Mutating a minibinder against a YCII-related protein

The target was the YCII-related domain-containing protein from a Solirubrobacterales bacterium.

Target sequence: MTEPVVHHCLFYDYVEDVVDKRAPFRAGHLALARAWKENGRIVMAGALGSPPHGALFIFRVDDPAQVEEFVAADPYVAGEIVTEHRIVPWNVVI

Starting binder sequence: GPASPEERAARRERYKKIMTKKMLKPMYKIAVIMIKTLAAKLKDGTATQEDIDLATEQVENYIDGVEAYKAAQ

A model of the two together, with the target as the first chain:
């Protein structure tokens, strides 16, 4: 019997020209992410690459269904700024 | 807080370059969701100034998108 996984990584891949295209959705996206950080469900999050090509969010949640809840609420997903997402359990060692 | 009139004017100019009819649909849906969330919180007494500001910003964002789209036609 293994211990329940309490961390999950959410990876986003972004559209080309994301910096311009995200503009109408960015405020809502950041507000969502900040709310989840303040309630303890997101540990940290950030853009991948310079310029960005994706993002990584570290969740502290028991059930990956909560991560799907975040994805479903994300203005970046509704606005098709995110082309693909992946949720991967993260077994914290250090 | 909500964007100033000057910030909104600058946002509309930026939106003229990128706004499409396809983008307006999700912007509208997001504004509606934020209004519904605020309304529920007002009804149960849990709404904060942050909730008001978020809903206001999404509504104004949609309006600016529509105006920029129309101006670019």
């Amino acid at each position: 019997m293994t211990e329940p996984v309490v961390h999950h990584c959410l990876f986003y891949d972004y559209v080309e020209d994301v910096v311009d295209k995200r503009a109408p959705f960015r405020a809502g996206h950041l507000a969502l992410a900040r709310a989840w950080k303040e309630n303890g469900r997101i540990v940290m999050a950030g853009a991948l690459g310079s310029p960005p090509h994706g993002a990584l969010f570290i969740f502290r949640v028991d059930d990956p269904a909560q991560v799907e809840e975040f994805v479903a609420a994300d203005p970046y997903v509704a606005g098709e700024i995110v082309t693909e997402h992946r949720i991967v359990p993260w077994n914290v060692v250090i | 807080g909500p964007a100033s009139p000057e910030e909104r004017a600058a946002r509309r100019e930026r939106y003229k370059k990128i706004m499409t009819k396809k983008m307006l649909k999700p912007m509208y849906k997001i504004a509606v969701i934020m209004i519904k969330t605020l309304a529920a919180k007002l009804k149960d007494g849990t709404a904060t100034q942050e909730d008001i500001d978020l809903a206001t910003e999404q509504v104004e964002n949609y309006i600016d998108g529509v105006e920029a789209y129309k101006a670019a036609q």

All structures and all changes in binding described here were predicted by computation, and none was checked by experiment.

The first trial made two mutations in the binder, K22Y and P26N, and scored below the starting design, which remained the template. K22 had formed a salt bridge with target E80, while P26 had rested against target F25, A78 and G79. The variant could not be placed reliably, but removing a paired charge and putting an amide on a nonpolar patch could both have hurt.

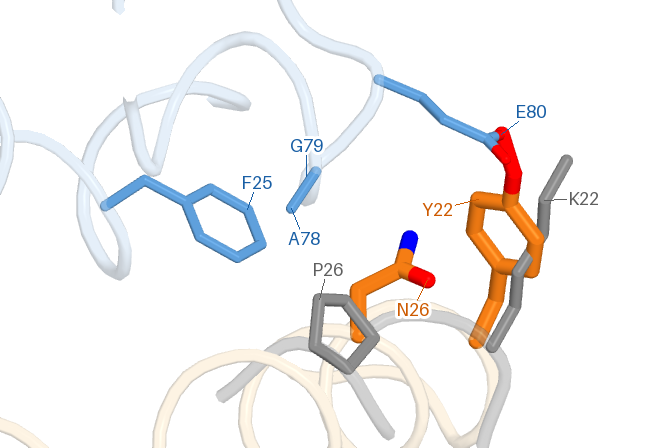
Binder P26N and K22Y near target F25, A78, G79 and E80, with old side chains gray, new ones orange and target residues blue. Each close-up shows one of several predicted models, with close polar atoms joined by dashes; the text goes by what most predictions agree on, which may be fewer bonds.

The second trial, I30W with E50D, scored above the template and replaced it. On binder helix 2, the isoleucine had contacted target F25 and P75, whereas the tryptophan spanned G28 and P75. On helix 3, E50 had sat near target E38, another acid, and the shorter aspartate made no stable contact. Broader packing, less repulsion or both may have helped.

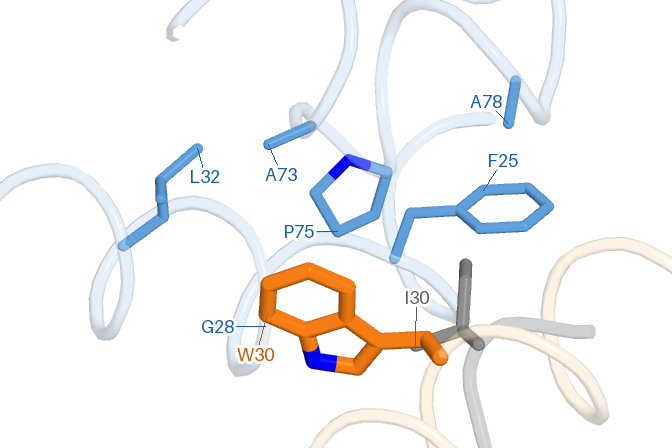
Binder I30W among target F25, G28, L32, A73, P75 and A78.

Pairing K22Y with Q58N in the third trial gave a design that scored far below the template. The lysine that paired with target E80 was gone, while binder Q58 had only grazed target A27 and G28. The lost charge was the obvious suspect, though there was no dependable complex in which to check it.

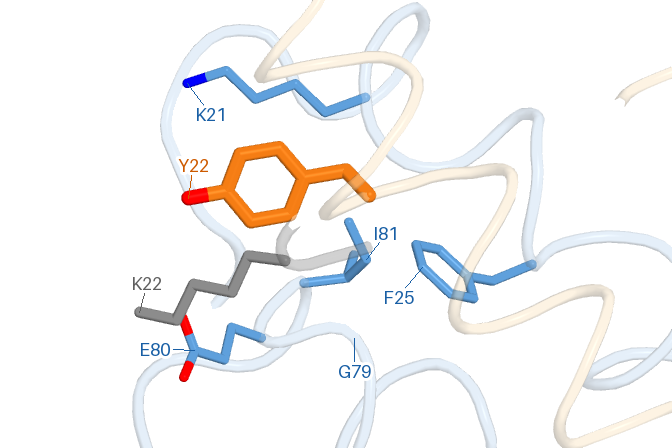
Binder K22Y, overlaid on the earlier design's pose, near target K21, F25, G79, E80 and I81.

In the fourth trial, K22R and M27A also scored far below the template. Binder M27, on helix 2, had lain across target P24 and F25. The new binding mode was uncertain, but alanine would cover little of those two rings, and arginine, though still positive, might not meet target E80 as lysine had.

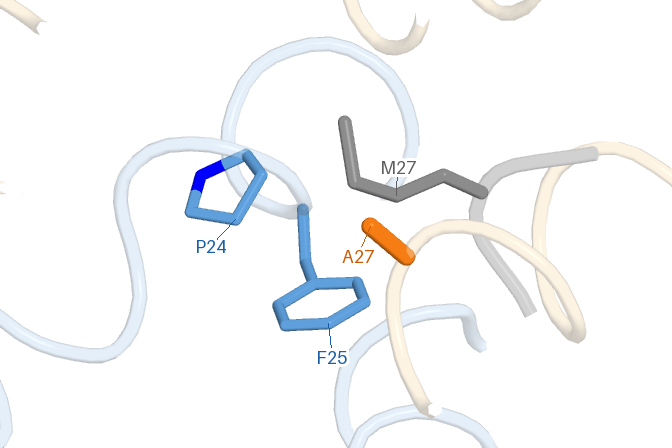
Binder M27A beside target P24 and F25.

The fifth trial combined Y15R with E57D and scored well below the template. Y15, on binder helix 1, had packed against target A23 and P24, while E57 had just brushed target A27. No clear arrangement emerged, although trading an aromatic ring for a flexible, charged chain on a nonpolar surface seemed the likelier cost.

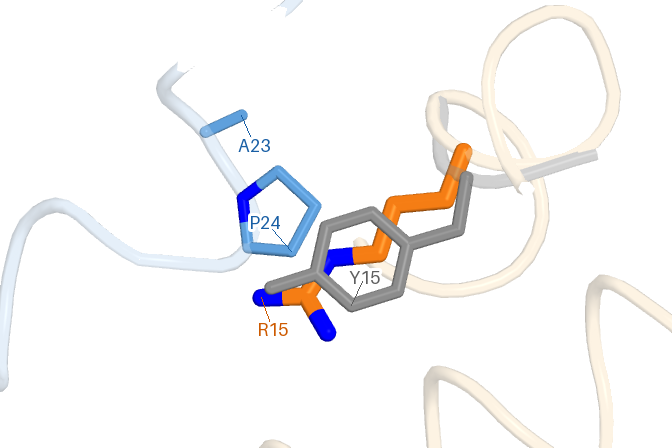
Binder Y15R, superimposed on the earlier design's pose, beside target A23 and P24.

With K22E and L54I, the sixth trial scored far below the template. Binder L54 had made only marginal contact with target A31, but the mutation at 22 reversed the charge facing target E80. Repulsion in place of a salt bridge was a plausible explanation, though the variant's position was unresolved.

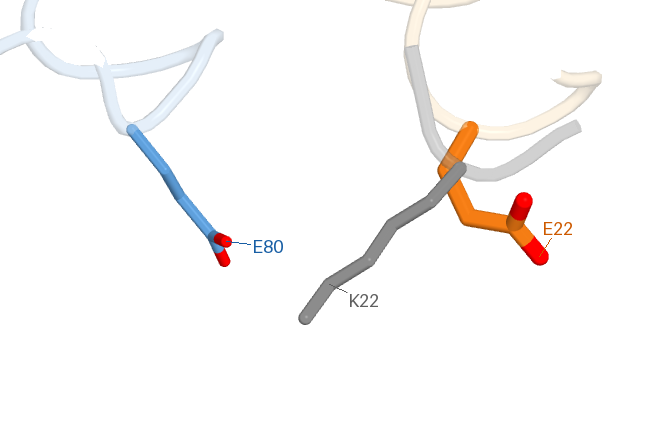
Binder K22E and target E80.

M27E and E57Q came together in the seventh trial, which likewise scored far below the template. The model gave no trustworthy contacts. A glutamate taking the methionine's place on target P24 and F25 would have to shed water without gaining a partner charge, which probably mattered more than neutralizing the peripheral binder E57.

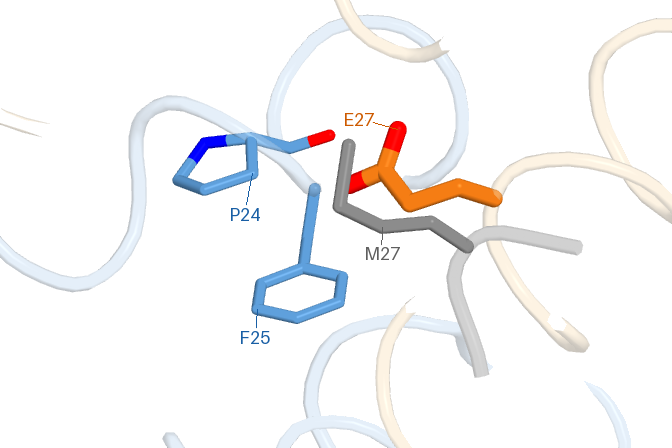
Binder M27E next to target P24 and F25.

The eighth trial, Y15T with K22R, scored below the template by a wide margin. The binder found no convincing placement. Threonine was probably too short to replace the tyrosine ring on target A23 and P24, but arginine might also have disturbed the pairing with target E80, and the two effects could not be separated.

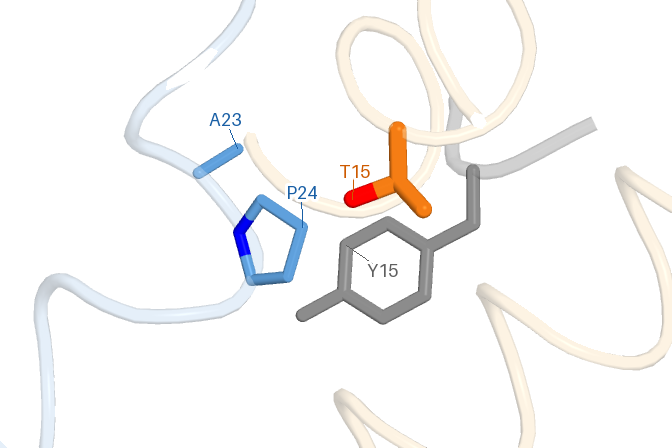
Binder Y15T alongside target A23 and P24.

For the ninth trial the mutations were I18L and Q58Y, and the variant scored far below the template. I18, on binder helix 1, had touched target D20 and P24, and Q58 had skimmed target A27 and G28. Altered branching at 18 or crowding by a ring at 58 could have spoiled the fit, but the complex was too uncertain to tell.

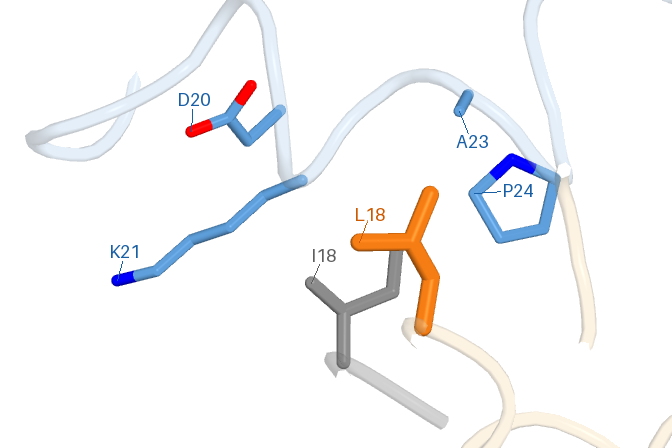
Binder I18L near target D20, K21, A23 and P24.

The tenth trial introduced D53E and N61A, both on helix 3, and scored far above the template, so both were carried forward. Binder position 53 had no persistent contact before or after. N61 had hydrogen-bonded to the backbone of target P24, a residue the alanine scarcely reached. Elsewhere, binder W30 gained a hydrogen bond to the backbone of target A73, and binder M34 settled on target A27 and G28, while binder I18 and P26 lost target D20 and G79, respectively. A smaller residue at 61 may have let the helices seat better, although its effect was not isolated from that of D53E.

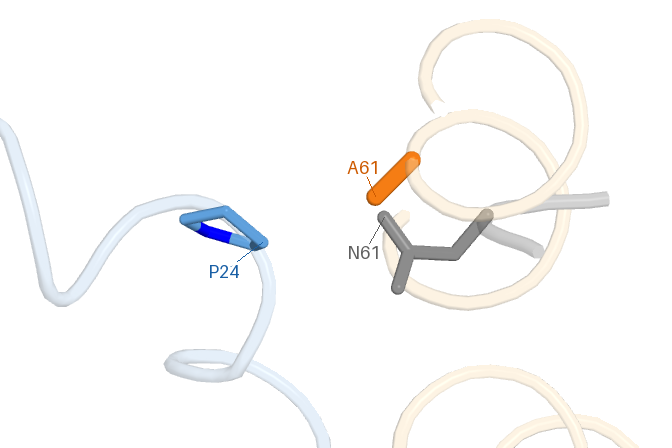
Binder N61A and target P24.

In the eleventh trial, L54M with Q58W scored far below the new template. By now binder L54 lay against target A27, L30 and A31, and Q58 hydrogen-bonded to the backbone of target P24 and G28 while touching A27. The variant had no reliable pose, but tryptophan seemed unlikely to fit so close to the target helix or to reproduce the amide's bonds.

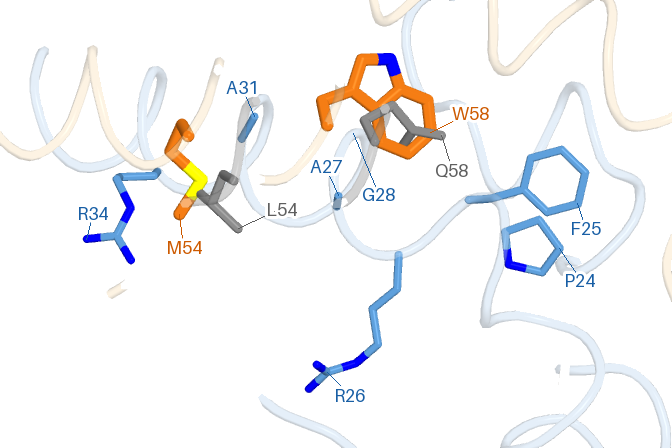
Binder Q58W and L54M with target P24, A27, G28, A31 and R34.

P2A and P26I, the twelfth trial, scored above the template, and this variant took its place. Binder position 2, in a loop, had no lasting contact in either form. I26 kept the proline's contacts with target F25 and A78 and added P75, suggesting that it filled this hydrophobic patch more fully. Binder K41 also gained a salt bridge to target E38. In exchange, binder I18 lost target P24, binder M34 lost target G28, and binder W30 gave up its bond to target A73.

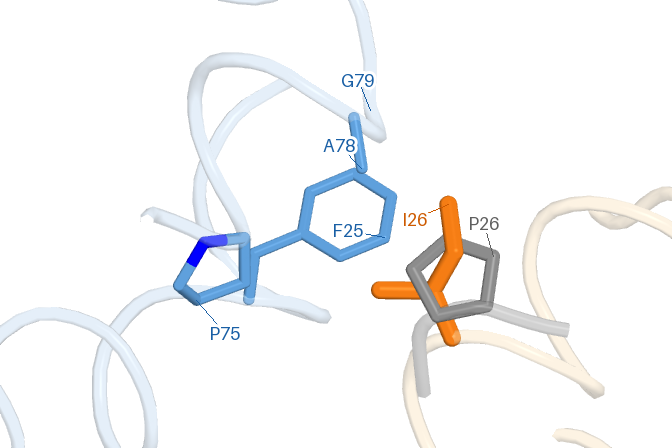
Binder P26I among target F25, P75, A78 and G79.

The thirteenth trial, L54Y with Q58L, scored far below the template. L54 had contacted target A27, L30, A31 and R34, of which the tyrosine kept only R34. Leucine at 58 packed against target A27 and G28 but could not make the glutamine's backbone hydrogen bonds. Binder I18 regained target P24, yet binder M23, M27 and M34 lost target P24, F25 and A27, respectively, so the disturbance apparently spread from helix 3 to helix 2.

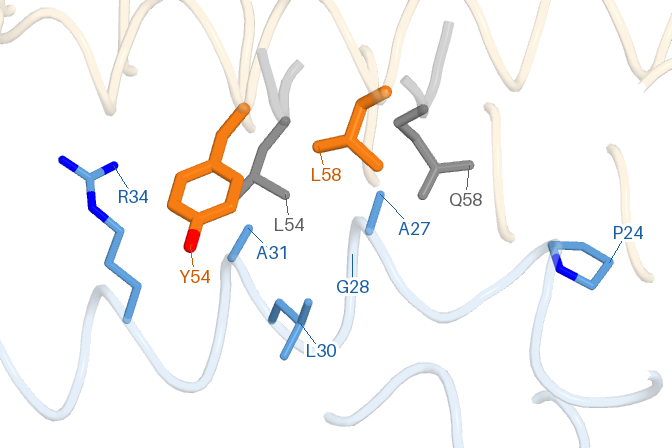
Binder L54Y and Q58L near target P24, A27, G28, L30, A31 and R34.

When the fourteenth trial brought in M27P and L54A, the design scored well below the template. Proline at 27 held target F25 but lost P24, and alanine at 54 made only a glancing contact with target A27. The salt bridges to target E80 and E38 disappeared, as did binder M23's contact with target P24. Helix 1 picked up contacts with target K21, A23 and P24, evidently too little to compensate. Proline may have distorted helix 2, while alanine left the leucine's patch largely uncovered.

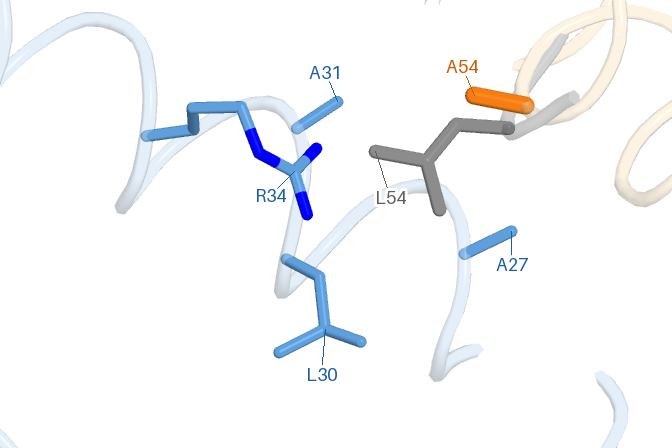
Binder L54A beside target A27, L30, A31 and R34.

I26W and M34Y made up the fifteenth trial, and together they scored far below the template. I26 had fitted against target F25, P75 and A78, and M34 against target A27 and A31. No credible complex was obtained, perhaps because one or both aromatic rings were too bulky for sites that had accommodated slimmer chains.

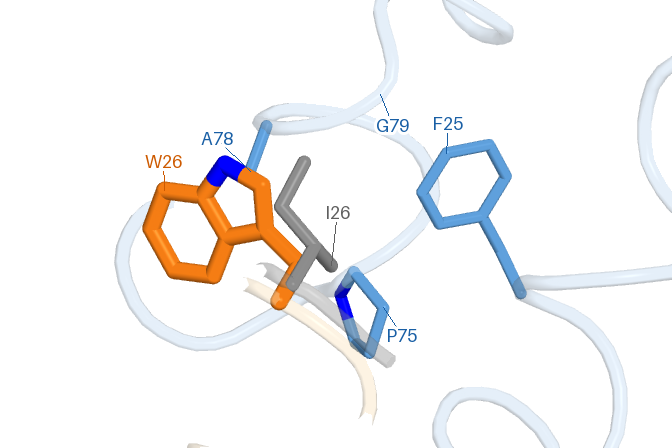
Binder I26W with target F25, P75, A78 and G79.

The sixteenth trial joined K22V to M23W and scored a long way below the template. Valine lost the salt bridge to target E80 and found no steady partner. Tryptophan retained the methionine's contacts with target P24 and F25 and added G79. Because that packing survived, the missing charge was the more likely cause, though a cost from the larger side chain could not be excluded.

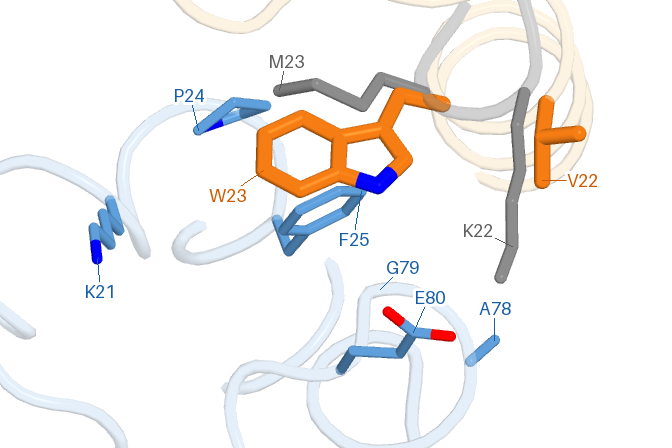
Binder M23W and K22V near target P24, F25, G79 and E80.

In the seventeenth trial, I26F with W30Y scored far below the template. W30 had stretched across target G28, L32 and P75, and I26 had covered target F25, P75 and A78. The variant's placement was doubtful, so it was only an inference that phenylalanine crowded its site or that tyrosine covered less than the indole had.

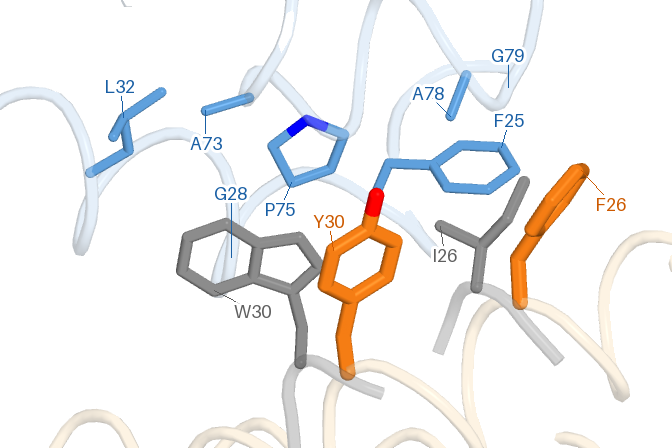
Binder I26F and W30Y among target F25, G28, L32, P75 and A78.

The best design was therefore the one from the twelfth trial, carrying P2A, P26I, I30W, E50D, D53E and N61A. It scored far above the starting design, and its interface was predicted with confidence.

Final binder sequence: GAASPEERAARRERYKKIMTKKMLKIMYKWAVIMIKTLAAKLKDGTATQDDIELATEQVEAYIDGVEAYKAAQ

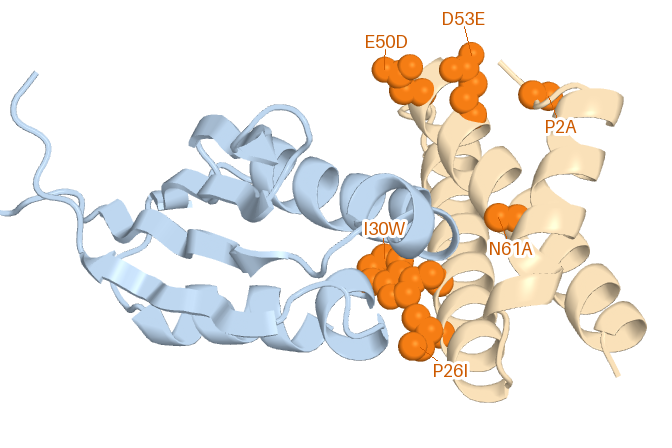
The whole final complex, with the target pale blue, the binder pale orange and the side chains that differ from the start as orange spheres.

Overall, the predictions favored a binder that covered target P24, F25 and P75 with closely fitting hydrophobic side chains. Helix 2 supplied most of them, with methionines at 23 and 27, isoleucine at 26 and tryptophan at 30, and Y15 joined in from helix 1. Farther along the target helix, binder M34 and L54 suited the surface around target A27 and A31. The favored polar contacts were the salt bridges from binder K22 to target E80 and from binder K41 to target E38, together with the hydrogen bonds from binder Q58 to the target backbone. A small residue at binder position 61 accompanied the largest predicted gain, even at the price of a hydrogen bond.

The predictions went against designs that replaced binder Y15, K22, M27, L54 or Q58, even conservatively where that was tried, and against those with an amide or an aromatic ring at 26. They also suggested keeping acidic side chains away from target E80 and perhaps E38, although binder D51 still lay near the latter. Since every trial changed two residues, these preferences were inferred from pairs, but they pointed to snug nonpolar packing, a glutamine facing the target backbone and a lysine at each end of the patch.